Q: A phenylalanine ends the chain of this target, a bacterial endoribonuclease L-PSP, and sits within the binding site. Here are the two partners.

Target: MSIIKQVEGLKPNGHYALAVVDGGRIYVSGQFSVSLENGEKVFGTVEDEAKRVLSNIDKILKAAGSSAAKILKSTVYVDDLKNWDKINDIYSSFFKDHIHARTIICVKELHYGFKLEMDVIAGF

Starting minibinder: DEYAVYFSEEDMREIARAKVEQYVQNGMSEEEIFAQVRSRFGGNPEALARILAYLREFIAEAEAASQ

Predicted starting complex, target first:
């Protein structure tokens, strides 16, 4: 098992890894709309936050020798299920031909007041 | 340097195994698999060298078993 502690300004704020590599898979902890440069929170529309989260996840995966094209499963946590169609449009634009297993679930609230959080499992 | 990814030997071996499965299952050529690994791990020379070594070993094993 290998632990990824930090990628640029992305690092865990607690007792957990940014990502874990084991058994030929990468398990990425929940990501929020955080700046790659300085780790600061960047609030916006759900579209803005989703695009940044996906870009951050792709950066984490690339640092490990993978990429977003290798995602097998993603889980999207939203604060409002009315955002389903917006998230689906962002997915279609970002992933294009890459189809993977997905769950979108509405939660009571997200940490720091973000509109979206996402975790993924990827291969190589 | 603080953002470099360090793999255990076991994980480098399992990454190479996953790539051999793609070679066997997807009809990828050996050249394609090695090129992909070099491209993906080029920023991590130590991991690249170990993963390539395991990849060569596993491909040789797979080909011997198919005789």
């Amino acid at each position: 098992m290998s632990i990824i502690k930090q990628v640029e300004g992305l690092k865990p704020n607690g007792h957990y890894a940014l990502a874990v590599v084991d058994g030929g898979r990468i398990y990425v902890s929940g990501q929020f709309s955080v700046s790659l440069e300085n780790g600061e929170k960047v609030f916006g529309t759900v579209e803005d936050e989703a695009k940044r989260v996906l870009s951050n996840i792709d950066k984490i995966l690339k640092a490990a020798g993978s990429s977003a094209a290798k995602i097998l499963k993603s889980t999207v946590y939203v604060d409002d299920l009315k955002n389903w169609d917006k998230i689906n449009d962002i997915y279609s634009s970002f992933f294009k031909d890459h189809i993977h297993a997905r769950t979108i679930i509405c939660v009571k609230e997200l940490h720091y007041g973000f509109k979206l959080e996402m975790d993924v499992i990827a291969g190589f | 340097d603080e953002y470099a990814v360090y793999f255990s030997e076991e994980d480098m071996r399992e990454i190479a195994r996953a790539k051999v499965e793609q070679y066997v299952q997807n009809g990828m050529s050996e050249e394609e698999i090695f090129a992909q690994v070099r491209s993906r791990f080029g920023g991590n020379p130590e991991a690249l060298a170990r993963i390539l070594a395991y990849l060569r070993e596993f491909i040789a094993e797979a080909e011997a078993a198919s005789q």

How do they meet?

A: The binder's strand lies along the target's N-terminal strand, and its helices reach the target's loops and that terminal F124. All structures and binding changes here are a model's predictions, not measurements. Each trial edits the binder and is compared with the incumbent, the best design so far.

Q: What happens with E14Y in the first helix and F41S in the second?

A: The pair scores below the incumbent. Binder E14 rested on target G23, and binder F41 on target G65 and F124. The variant has no reliable pose; losing the F41 ring may cost packing, but either edit could be responsible.

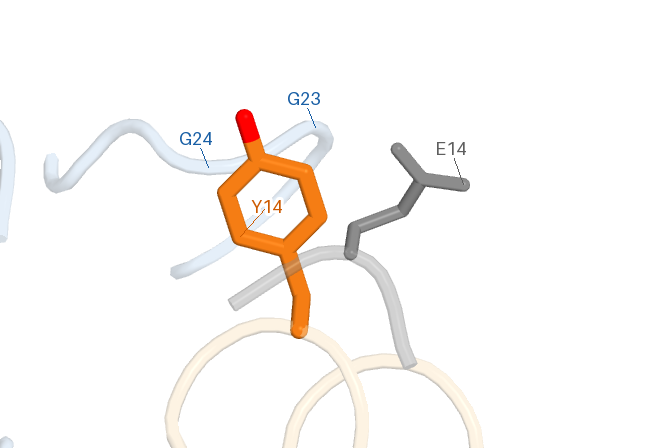
E14Y near target G23 and G24, with the old side chain gray, the new one orange and target residues blue. Here and below, any dashes link polar atoms that lie close in one sampled model; a bond that most other predictions lack is treated as absent in the text.

Q: And A4E in the strand, with S8R in the following loop?

A: This is predicted to stabilize the complex and becomes the incumbent. A4 had no steady contact, whereas E4 packs against target K5 and Q6 and forms backbone hydrogen bonds with them. R8 keeps the backbone bond to target S2 and adds packing on M1. Binder E2 and Y6 also gain backbone bonds, to target E8 and I3, suggesting fuller strand pairing.

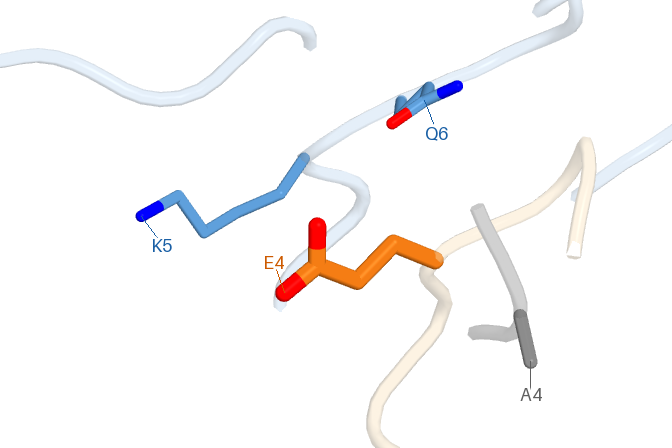
A4E beside target K5 and Q6, with the old binder laid onto the new pose.

Q: What about V5A in the strand and D11G in the first helix?

A: The calculation strongly disfavors them. V5 packed against target I4, while D11 hydrogen-bonded to target M1 and S2 and touched V21. No dependable pose emerges, but both edits remove side-chain atoms that made contacts.

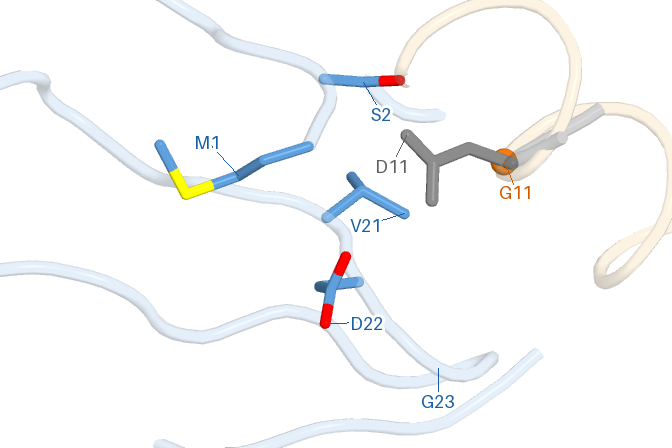
D11G near target M1, S2 and V21, with the variant laid onto the earlier pose.

Q: How do the helix edits E10K and F41Y fare?

A: They score far below the incumbent, with no trustworthy placement. E10 only grazed target M1, while F41 lay against target A64 and G65. An added hydroxyl may fit poorly there, though the charge reversal could also matter.

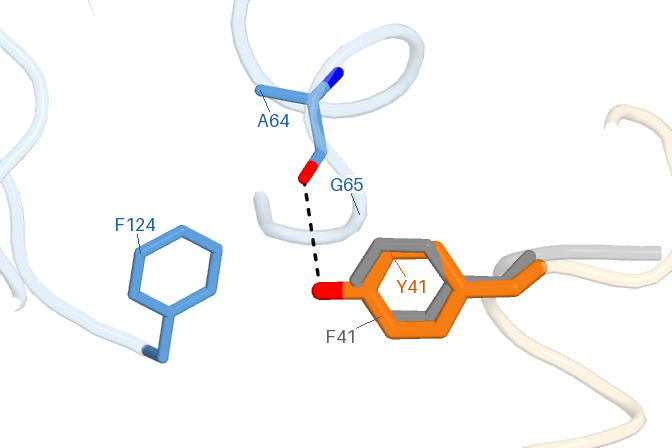
F41Y near target A64, G65 and F124.

Q: What does I15L do in the first helix?

A: It scores about level, and the incumbent stays. Leucine keeps isoleucine's packing on target F124 and also reaches G65, while other contacts come and go. Either greasy side chain seems to suit the ring.

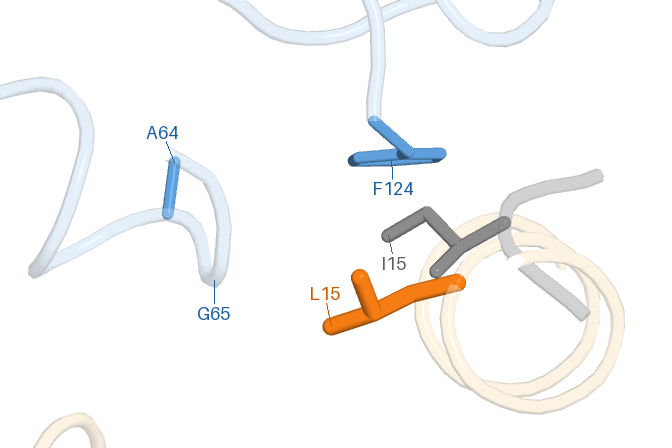
I15L beside target A64, G65 and F124.

Q: Take the loop edits E2Q and F7M together with D11E.

A: A large destabilization of the complex is predicted. E2 paired with the backbone of target E8, F7 packed on target A64, and D11 held the target's N-terminus. With the new pose uncertain, the blame cannot be divided.

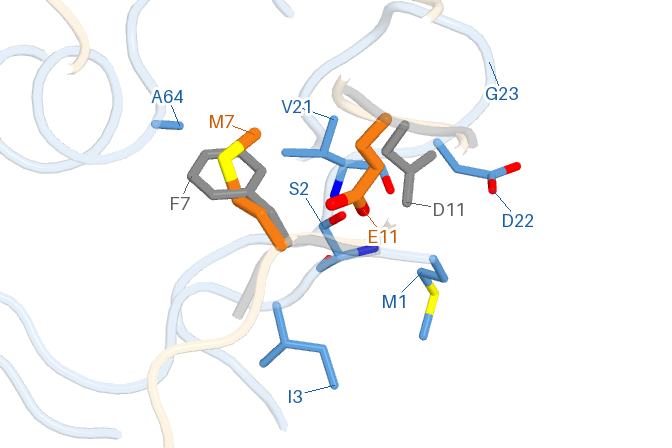
D11E and F7M near target M1, S2 and A64, with the variant laid onto the earlier pose.

Q: And I15T?

A: This single edit is heavily disfavored by the calculation. The pose is unresolved, but threonine is smaller and more polar than isoleucine or leucine, so it probably covers target F124 poorly.

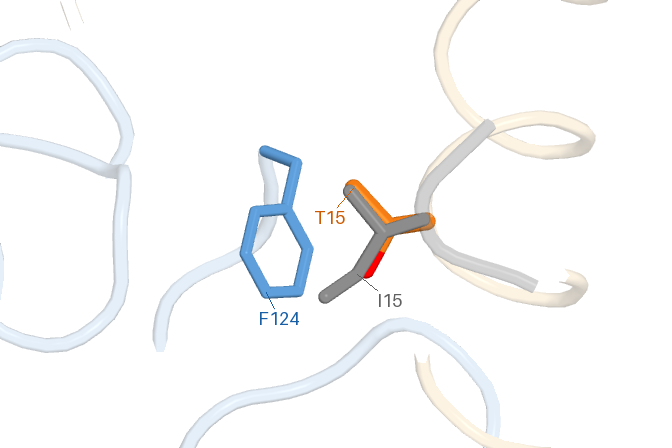
I15T next to target F124.

Q: What of D11E with E14N, both in the first helix?

A: They score well below the incumbent and give no credible pose. D11 bonded to target M1 and S2, and E14 touched target G23. Lengthening the one or shortening the other might disturb those contacts.

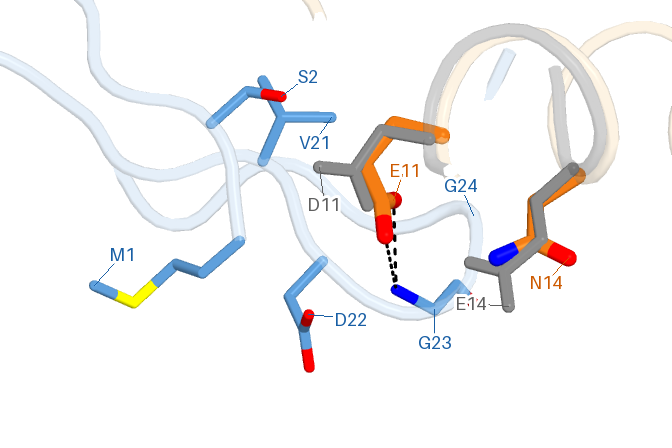
D11E and E14N near target M1, S2 and G23.

Q: How about F7E and R8Y in the loop, plus E14D?

A: The trio is predicted to destabilize the complex sharply. The old residues packed on target A64, M1 and G23, respectively. Placing a charge where the F7 ring met alanine is a plausible cost, but the edits are not separated and the pose is unreliable.

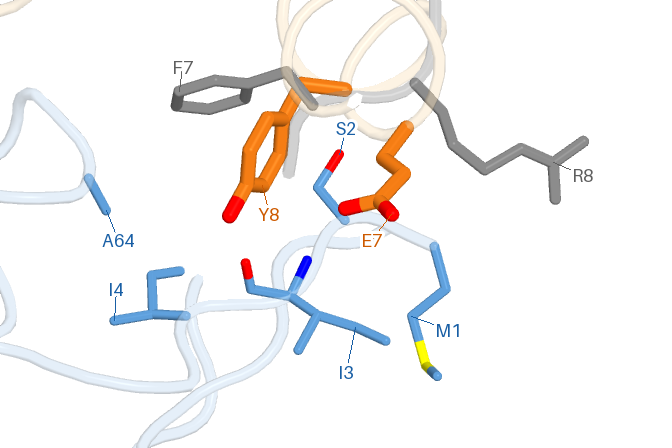
R8Y and F7E near target M1, S2 and A64, with the variant laid onto the earlier pose.

Q: What comes of Y3N and E4N in the strand?

A: The calculation has no real preference, so the incumbent remains. N3 loses tyrosine's packing on target E8 and A63, but still touches V7 and hydrogen-bonds to E8, now at its backbone. N4 keeps the contacts with target K5 and Q6. Backbone pairing appears to matter more here than glutamate's charge.

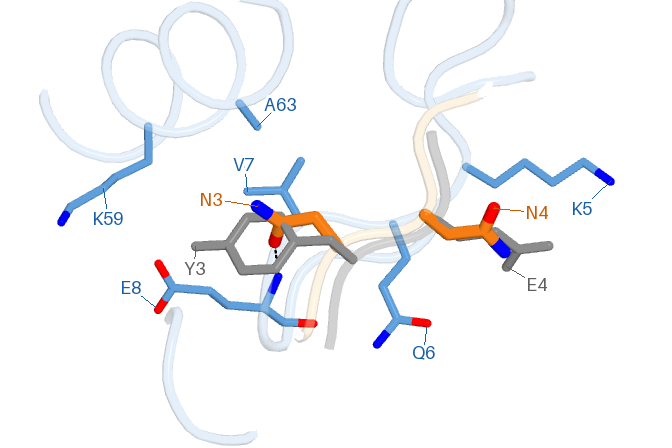
E4N and Y3N along target K5, Q6, V7 and E8.

Q: And D11E alone?

A: It scores far below the incumbent, without a convincing pose. The charge is unchanged, so the extra methylene likely misplaces the carboxylate that bonded to target M1 and S2. This edit could by itself account for both earlier trials containing it.

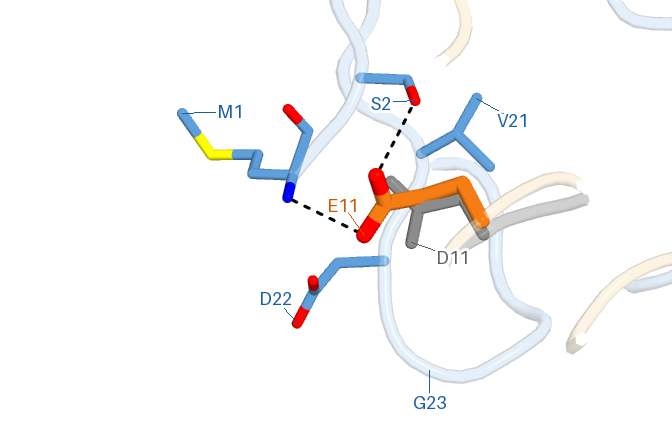
D11E near target M1, S2, V21 and D22.

Q: What does K19L do in the first helix?

A: It is strongly favored by the calculation and becomes the incumbent. K19 packed on target F124 but put a positive charge near target K70. Leucine keeps the packing without that charge, so relief of repulsion is a likely reason. Binder Y6 also gains packing on target K5, and binder R40 a bond to the target's G65 backbone.

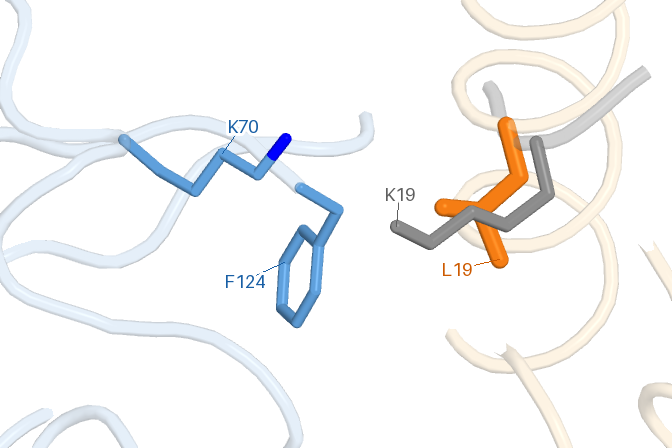
K19L near target K70 and F124.

Q: What about V5I, F7W and R8P, across the strand and loop?

A: Together they are predicted to destabilize the complex greatly. V5 packed on target I4 and A63, F7 on target A64, and R8 made a backbone bond to target S2. Proline lacks an amide hydrogen and restricts the backbone, which makes it a suspect, though no firm pose is available to check.

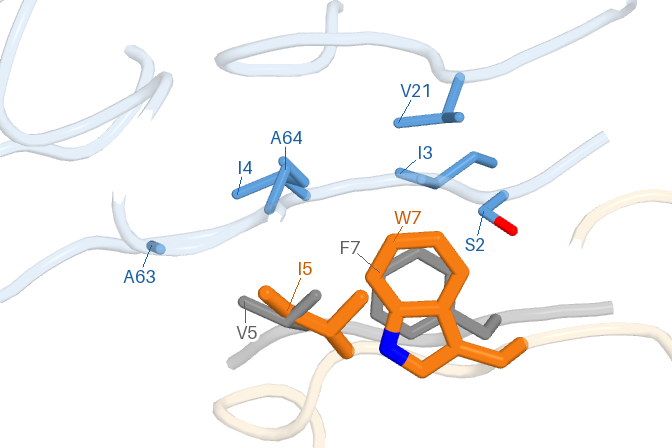
V5I and F7W near target I4, V21, A63 and A64.

Q: And the helix edits Q22R and F41S?

A: The variant falls far below the incumbent, and its placement is uncertain. Q22 hydrogen-bonded to target K70, which arginine might repel, and serine gives up the ring that covered target G65 and F124. Both could contribute.

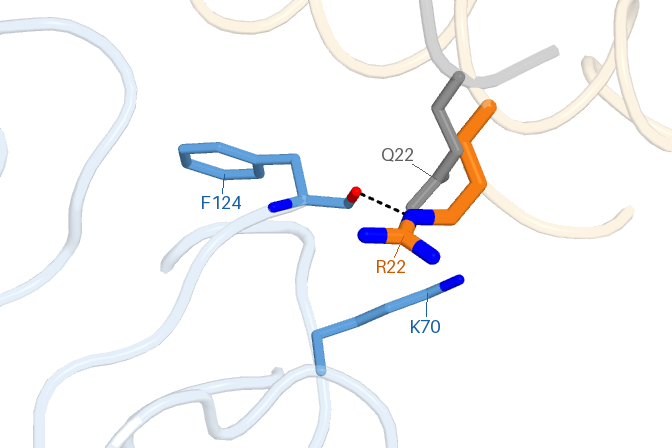
Q22R near target K70 and F124.

Q: How do E2K, near the binder's N-terminus, and I33L, in its second helix, fare?

A: They score above the incumbent and replace it. K2 retains the backbone bond to target E8 and adds packing on Q6; a positive charge may also suit that acidic neighbor. Position 33 has no steady target contact before or after, but its contribution cannot be excluded.

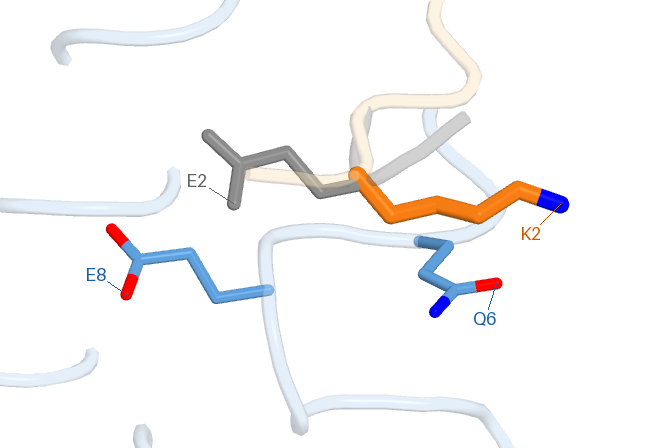
E2K beside target Q6 and E8.

Q: What about V5I and F7W, now with E14T?

A: The calculation favors this set, which is carried forward. I5 keeps valine's contacts with target I4 and A63, the larger W7 reaches target V21 as well as A64, and T14 packs on target G23, which E14 had come to only brush. Binder N44 gains a bond to the target's A63 backbone, while binder L19 loses its packing on target F124. No edit earns sole credit, but the result adds to the suspicion of R8P earlier.

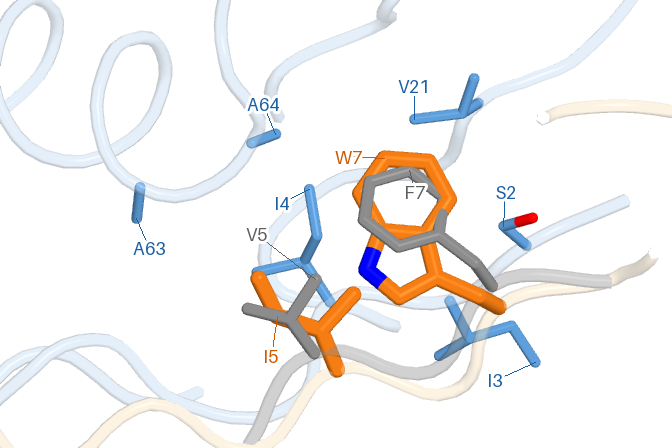
V5I and F7W near target I4, V21, A63 and A64.

Q: And M28V, in the loop between the helices?

A: It scores about the same, leaving the incumbent in place. Neither side chain makes steady contact with the target.

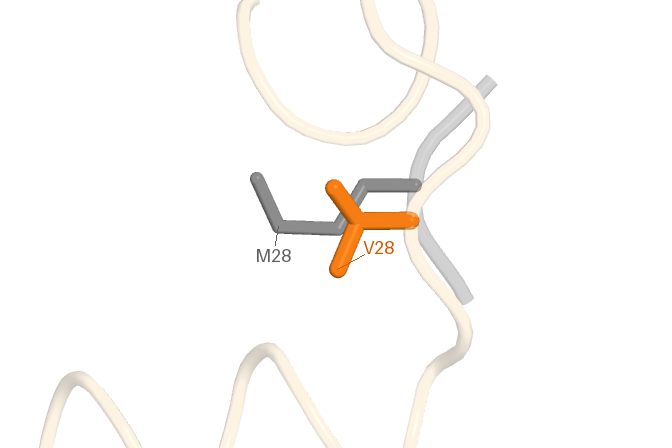
M28V, with no target residue close enough to be drawn.

Q: Which design is best overall?

A: The one carrying E2K, A4E, V5I, F7W, S8R, E14T, K19L and I33L. It scores far above the start, with a confidently predicted interface.

Final design: DKYEIYWREEDMRTIARALVEQYVQNGMSEEELFAQVRSRFGGNPEALARILAYLREFIAEAEAASQ

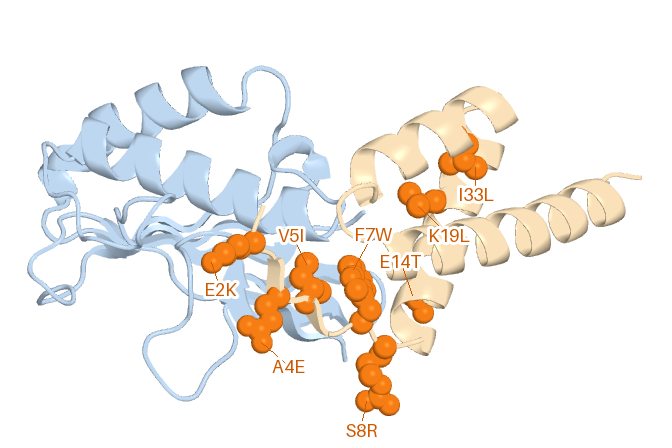
The final complex, with the target pale blue, the binder pale orange and side chains that differ from the start as orange spheres.

Q: What does this target want from a binder?

A: The predictions favor a strand whose positions 2, 4 and 6 pair with the target's backbone between I3 and E8, with some side-chain freedom at 3 and 4. Hydrophobic residues at 5 and 7 cover target I4, V21, A63 and A64. Position 11 calls for aspartate against target M1 and S2, despite the nearby D22. Target F124 is best met by isoleucine or leucine at 15 and, apparently, phenylalanine at 41, while leucine is preferred to lysine at 19.

The clearest things to avoid are glutamate at 11, threonine at 15 and a positive charge at 19, near target K70. Proline at 8, arginine at 22 and replacements for F41 also look unfavorable, though they appear only alongside other edits.